# Mutational analysis of a nanobody designed against a Flavobacterium DUF3887 protein

The target was a DUF3887 domain-containing protein from an unclassified Flavobacterium, and the sequence used may represent a single domain of it.

Target sequence: MKTGFLLLFLLTSGLKGFSQSTVHKNAVDVFLLRYNENNFNGIYESFSTKMREAHTKEYYLSFFSRVKQEYGRLTLLELLQYKETASHKTRGEYNGNFESGNLTVRISTDSENRIIGLYFLKGDIFL

Starting nanobody (VHH, 119 residues): QVKLEESGGGLVQAGRSLRLSCAASEHLSSFRLMGWFRQAPGKERESVAVINLDGGIASYADSVKGRFTISRDNAKKTLYLQMNSLKPEDTAVYYCAAQSRRDVGHASWGQGTQVTVSS

This is the structural model for those sequences.
């Protein structure tokens, strides 16, 4: 797994944009579209089983609705940090520009392109 | 500016298939994502299938996995949705959507095509 991460980086090196896996980037792009189009059920369906069990579906849908109401659409996600573990779990941290403010958005995925962590931070405070 | 035109909707019996098409006014390389959304009466619009045009990775709603397939033809500037094993619950207006690489905050939408599945 460490070798796979290193080989992917080395084998695809030569230009910018090779630090973030295609699978992780896809999950983030789809999340952004679903968030902006108020498809919060679609975001929930992208969660791993463990995430779905951590809170009720209603909890997650209400949370996204509140973030959307307070901050509006995501207009830009700028990658700040990216990390991939030996088991192909990934974590991306983004500067999120919203219509009505900025939040740090942290998105983690597994090898099956499921979201295994999703956090919105204002400064250092979790929403 | 971007125009998306859906076709292929109609009335179909449960268990049968339909193929939706979405013709775009621009080459598909100008989009980051394209997808199909649907809205049934009294329900919120939901994503059905989304394809990332940089790598072709498709994502599906749980309710359609294994039955629906999203695909594209770059030469024809066309997105497709193959809908197999249709159920009455699939009855909805289906919309094509495209997210521009230059403005990820807003998607372009077609006018929609009605799909009605009778039992």
């Amino acid at each position: 797994m460490k070798t796979g991460f290193l080989l992917l980086f080395l084998l695809t090196s030569g230009l910018k944009g090779f630090s973030q896996s295609t699978v992780h980037k896809n999950a983030v792009d789809v999340f952004l579209l679903r968030y902006n189009e108020n498809n919060f059920n679609g975001i929930y369906e992208s969660f791993s089983t463990k995430m779905r069990e951590a809170h009720t579906k209603e909890y997650y849908l209400s949370f996204f609705s509140r973030v959307k109401q307070e901050y509006g659409r995501l207009t830009l996600l700028e990658l700040l940090q990216y990390k991939e573990t030996a088991s192909h779990k990934t974590r991306g941290e983004y500067n999120g520009n919203f219509e009505s403010g900025n939040l740090t958005v942290r998105i983690s995925t597994d090898s099956e392109n499921r979201i295994i962590g999703l956090y919105f931070l204002k400064g250092d405070i979790f929403l | 500016q971007v125009k998306l035109e859906e076709s292929g909707g109609g009335l179909v019996q449960a268990g049968r298939s339909l193929r939706l098409s979405c013709a775009a006014s621009e080459h598909l390389s100008s989009f980051r994502l394209m997808g199909w959304f649907r809205q049934a009466p009294g329900k919120e619009r939901e994503s059905v299938a989304v394809i990332n045009l940089d790598g072709g990775i498709a994502s599906y709603a749980d309710s359609v996995k294994g039955r629906f397939t999203i695909s594209r033809d770059n030469a024809k500037k066309t997105l497709y949705l193959q809908m197999n094993s249709l159920k009455p619950e699939d009855t909805a207006v289906y919309y094509c959507a495209a997210q521009s690489r230059r403005d990820v905050g807003h998607a372009s939408w077609g006018q929609g095509t009605q799909v009605t599945v009778s039992s």

The site centred on a helical stretch of the target from Thr22 to Glu37, where hydrophobic Val30, Leu32 and Leu33 lie among polar and charged residues. It extended to Asn39, Glu45 and a loop and strand spanning Arg73 to Leu76. Both chains are numbered sequentially, without an antibody numbering scheme.

All structures and binding effects described here were predicted by computation, and none was measured. Each step mutated the parent sequence, meaning the best design up to that point, and was compared with it.

## CDR2 and its CDR3 partners

Step 1 introduced Asn52→Asp/Ser59→His into CDR2. Binder Asn52 had hydrogen-bonded to target Asn26 and Asp29, while Ser59 only grazed target Asn26, Val30, Arg34 and Asn113. Computed binding went down sharply, and no reliable complex was obtained. A carboxylate beside target Asp29 may have been repelled, or histidine may have been too bulky, but the two effects could not be separated.

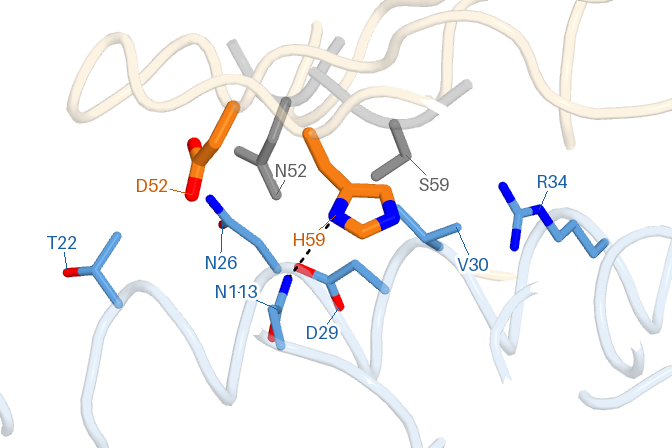
Binder Asn52→Asp/Ser59→His near target Asn26, Asp29, Val30 and Arg34, with old side chains in gray, new ones in orange and target residues in blue. Here and below, any dashes link polar atoms that lie close in one sampled model; some don't hold up in repeat predictions, and the text doesn't count them.

Step 2 combined Ile57→Ser in CDR2 with His106→Val in CDR3. The isoleucine had rested against target Thr22, Val23 and Asn26, and the histidine against target Arg73. The variant was a far poorer predicted binder and could not be placed with confidence. Both replacements were smaller, so lost packing at either position was a plausible cause.

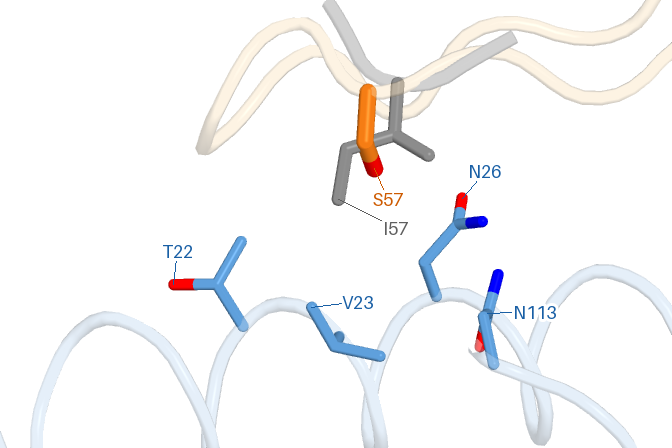
Binder Ile57→Ser beside target Thr22, Val23 and Asn26.

In step 3, Asn52→Arg alone replaced the amide that bonded to target Asn26 and Asp29. Computed binding went down steeply, with no dependable binding arrangement. Although arginine could in principle pair with Asp29, it was probably too long for the space, and its charge would have been close to target Lys25.

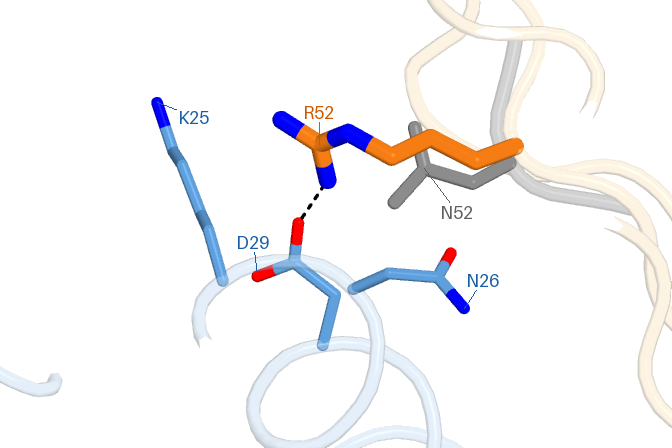
Binder Asn52→Arg with target Lys25, Asn26 and Asp29.

Step 4 tested Asn52→Thr/Val104→Ile. Alongside the hydrogen bonds of Asn52, this involved CDR3 Val104, which touched target Leu32 and formed a backbone hydrogen bond with target Asn36. The result was a poorer predicted binder. Thr52 touched Asn26 but made neither hydrogen bond, whereas Ile104 kept the valine's contacts and also reached target Thr75 and Leu76. Elsewhere, target Val30 exchanged binder Leu33 for Val50 as a partner, and binder Asp54 formed a salt bridge with target Lys25. The lost hydrogen bonds seemed the likelier cause, although this step did not isolate them.

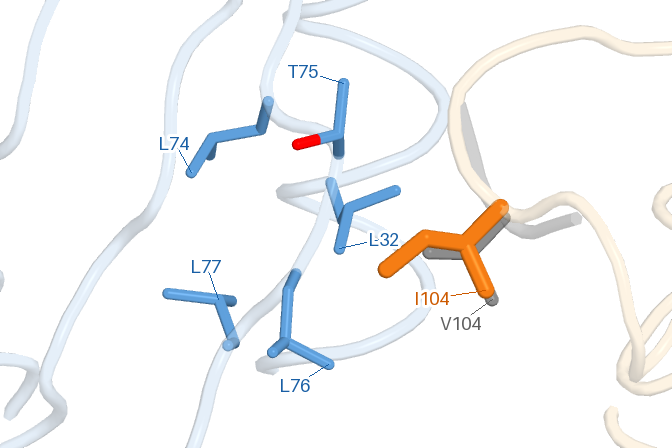
Binder Val104→Ile near target Leu32, Thr75 and Leu76.

Step 5, Ile57→Val, removed one carbon from the side chain lying against target Thr22, Val23 and Asn26. Computed binding went down. Val57 retained only the Asn26 contact, and a new salt bridge between binder Asp54 and target Lys25 did not compensate. Valine was apparently too short to cover this end of the helix.

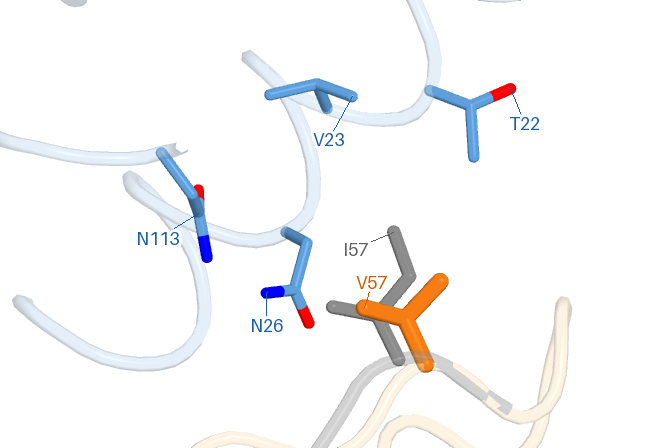
Binder Ile57→Val facing target Thr22, Val23 and Asn26.

Ser59→Pro followed in step 6, at the CDR2 position that lightly brushed target Asn26, Val30, Arg34 and Asn113. This was a much poorer predicted binder, for which no trustworthy complex emerged. Such marginal contacts did not explain the loss. Proline lacks a backbone NH and restricts the chain, so it may have distorted the segment supporting CDR2.

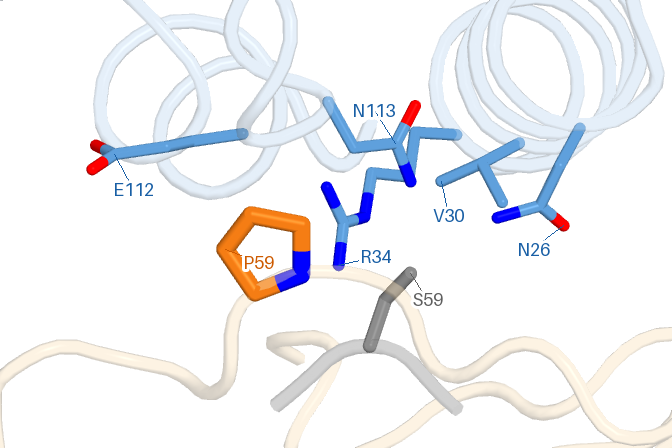
Binder Ser59→Pro near target Asn26, Val30, Arg34 and Asn113.

## CDR1 and CDR2 around target Asp29

Step 7 reversed a CDR1 charge with Arg32→Glu. The arginine had lain against target Asp29 and formed a salt bridge with it, while also sitting near the like charge of target Lys25. Computed binding went down. Glu32 placed a negative charge near Asp29, and binder Asn52 lost its hydrogen bond to target Asn26. Pairing with Asp29 appeared to matter more than relieving repulsion from Lys25.

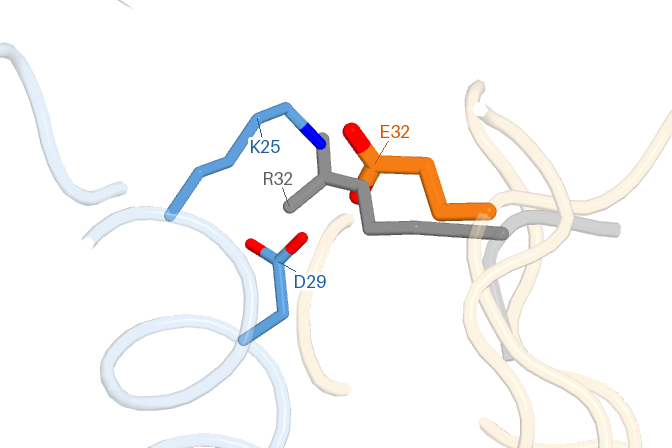
Binder Arg32→Glu with target Lys25 and Asp29.

In step 8, Ile57→Leu changed the branching of the residue that contacted target Thr22, Val23 and Asn26. Computed binding stayed about level, and the parent sequence kept its isoleucine. Leu57 touched Val23 and Asn26 but not Thr22, and binder Asn52 gained packing against Asn26. Together with the valine result, this suggested that side-chain reach mattered more than exact shape.

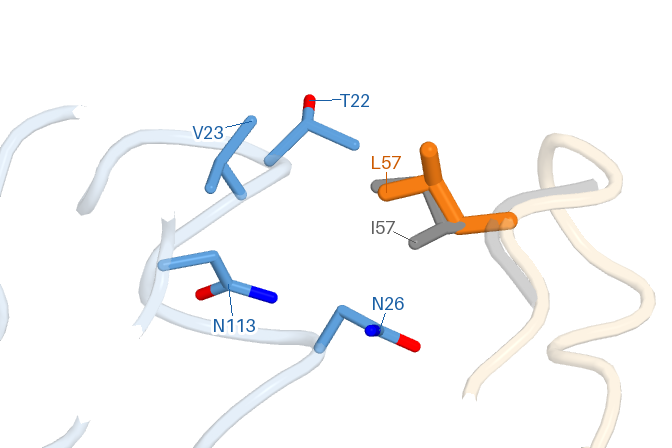
Binder Ile57→Leu alongside target Thr22, Val23 and Asn26.

Step 9 made the CDR1 mutation Leu33→Met, where the binder's leucine had nestled against Asp29, Val30 and Leu33 of the target. The variant was a better predicted binder and became the parent sequence. Met33 kept the same partners, and binder Val50 gained contact with target Val30. The flexible, unbranched methionine may have let both binder residues settle more closely onto the hydrophobic face of the helix.

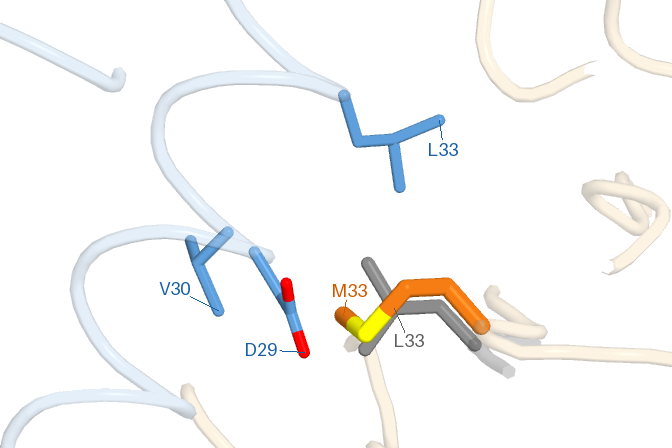
Binder Leu33→Met against target Asp29, Val30 and Leu33.

With Met33 in place, step 10 applied Asn52→Ala to the hydrogen-bonding partner of target Asn26 and Asp29. Computed binding went down by a large margin, and the binder's placement became uncertain. Alanine adds neither bulk nor charge, so its effect pointed to a need for the asparagine's polar contacts. Arginine had not supplied them in a usable form either.

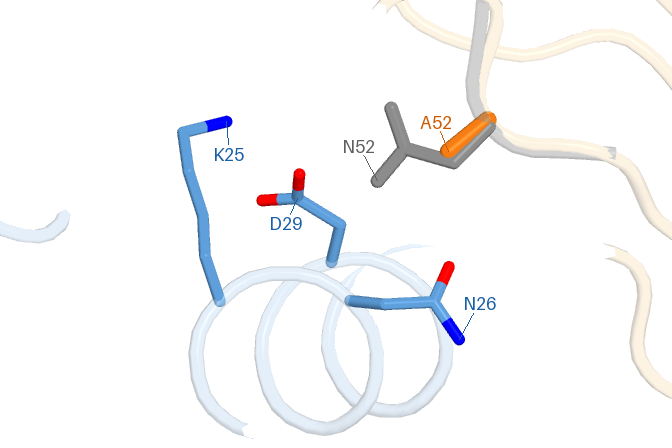
Binder Asn52→Ala, laid onto the parent's pose, near target Lys25, Asn26 and Asp29.

Step 11, Arg32→Tyr, put a neutral aromatic residue in place of the arginine that bridged to target Asp29 near target Lys25. It gave a poorer predicted binder. Tyr32 both touched and hydrogen-bonded to Asp29, but binder Met33 lost contact with target Leu33, Asn52 lost its bond to target Asn26, and Asp62 lost a salt bridge to target Arg52. As with glutamate, removing the positive charge seemed to loosen the wider interface.

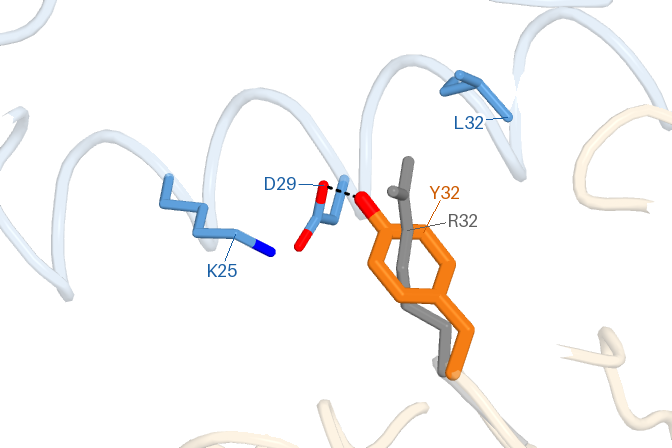
Binder Arg32→Tyr near target Lys25, Asp29 and Leu32.

Step 12 paired Val50→Asp with Asn52→Gln in CDR2. Val50 had covered target Val30 and Leu33, next to the bonds from Asn52 to target Asn26 and Asp29. Computed binding went down markedly, leaving no credible model of the complex. A charge on a hydrophobic patch is generally costly, and the longer glutamine may have misplaced its amide, but neither mutation was tested alone.

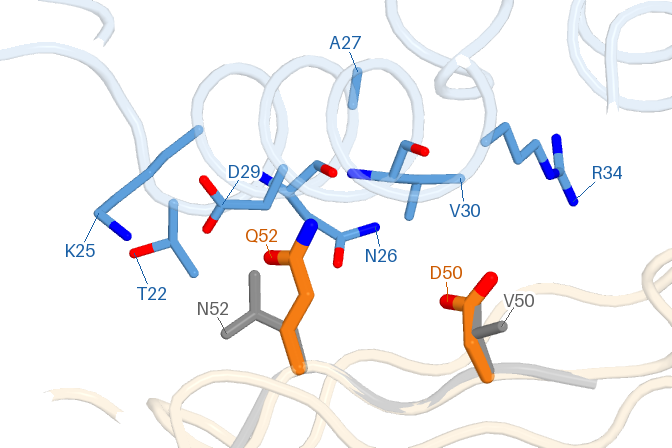
Binder Val50→Asp/Asn52→Gln, laid onto the parent's pose, near target Asn26, Asp29 and Val30.

## CDR3 and the margins of CDR2

Step 13 examined Val104→Ile by itself, at the position touching target Leu32 and bonded through its backbone to target Asn36. Computed binding went up, and Ile104 joined Met33 in the parent sequence. The isoleucine preserved both interactions and added contact with target Thr75, probably by filling space between helix and strand. This strengthened the inference that Thr52 had caused the loss in step 4, although the background had since changed.

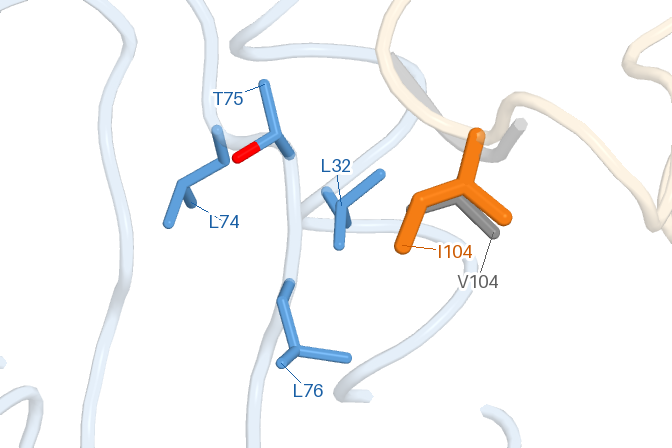
Binder Val104→Ile among target Leu32, Leu74, Thr75 and Leu76.

Asp54→Gln/Ser59→Gly made up step 14. These CDR2 residues had only glancing contacts, Asp54 with target Lys25 and Ser59 with target Asn26, Val30 and Arg34. The variant was a far poorer predicted binder, with no well-defined position on the target. The contacts offered little explanation. Glycine may have loosened the backbone, or the charge of Asp54 may have been useful near Lys25.

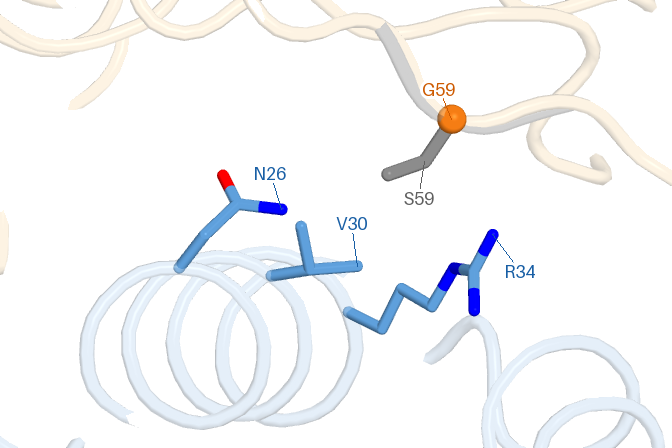
Binder Ser59→Gly, laid onto the parent's pose, near target Asn26, Val30 and Arg34.

In step 15, Ala107→Ile enlarged a CDR3 residue that had only just reached target Glu37. Computed binding went down substantially. Ile107 did contact target Leu33 and Glu37, so the contacts alone did not account for the result. Its branched side chain may have strained CDR3 or shielded the glutamate from water.

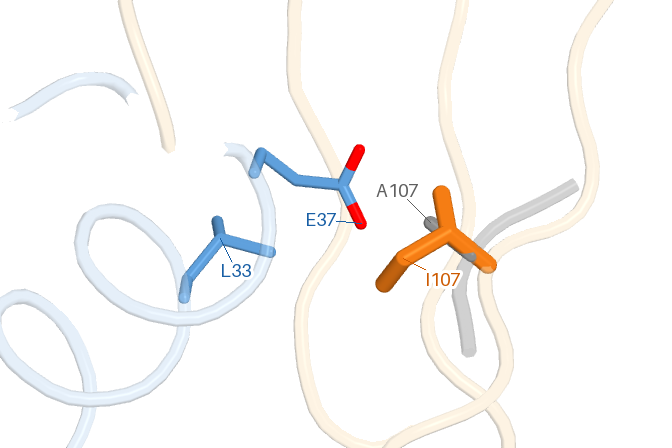
Binder Ala107→Ile beside target Leu33 and Glu37.

Step 16 introduced Gly55→Ser/Gly105→Ala. Gly55 in CDR2 had no stable target contact, while Gly105 in CDR3 formed a backbone hydrogen bond with target Arg73. The double mutant was a better predicted binder, and both mutations were carried forward. Ala105 lay against target Arg73 and Thr75 in place of that bond, and Ser55 skimmed target Thr22 and Asn26. Binder Ala107 also gained packing and a backbone hydrogen bond with target Glu37. Closer CDR3 packing or stiffer loops could explain the gain, which could not be assigned to either mutation.

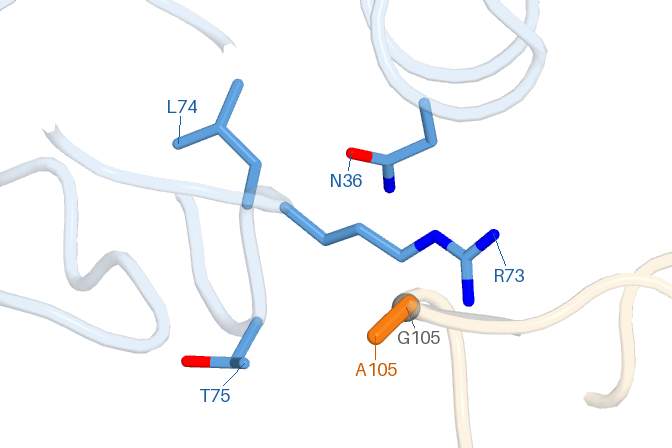
Binder Gly105→Ala near target Asn36, Arg73 and Thr75.

## The complete interface

The best design carried Leu33→Met/Gly55→Ser/Val104→Ile/Gly105→Ala. It was a far better predicted binder than the starting nanobody, and its interface was modelled with confidence.

Final sequence: QVKLEESGGGLVQAGRSLRLSCAASEHLSSFRMMGWFRQAPGKERESVAVINLDSGIASYADSVKGRFTISRDNAKKTLYLQMNSLKPEDTAVYYCAAQSRRDIAHASWGQGTQVTVSS

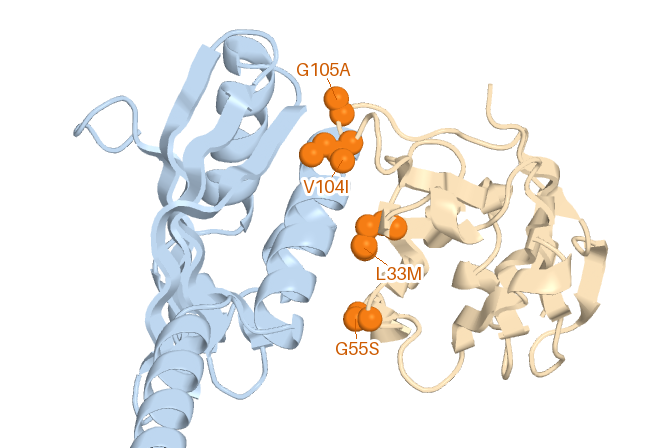
The final complex, with the target in pale blue, the binder in pale orange and side chains that differ from the start as orange spheres.

The predictions favored a binder that met target Asp29 with a positive Arg32 and a short, hydrogen-bonding Asn52. Every variant lacking either residue had lower computed binding. They also favored hydrophobic cover for target Val30 and Leu33, supplied by binder Met33 and Val50, and an aliphatic residue the size of isoleucine or leucine at binder position 57, beside target Asn26.

In CDR3, the predictions favored Ile104 against target Leu32 and Thr75, with small residues at 105 and 107 and His106 retained against target Arg73. The framework completed the modelled interface, although it was not mutated: Phe37 touched target Leu33, Ser47 hydrogen-bonded to target Arg34 and Asn39, Asp62 met target Glu45, and Trp109 engaged target Glu37.

The predictions argued against negative charge near target Asp29, a shorter side chain at binder position 57, proline at 59 and bulk at 107. Histidine or glycine at 59 and aspartate at 50 were also suspect, though seen only in double mutants. Overall, the models favored modest packing changes that preserved the polar contacts to target Asp29.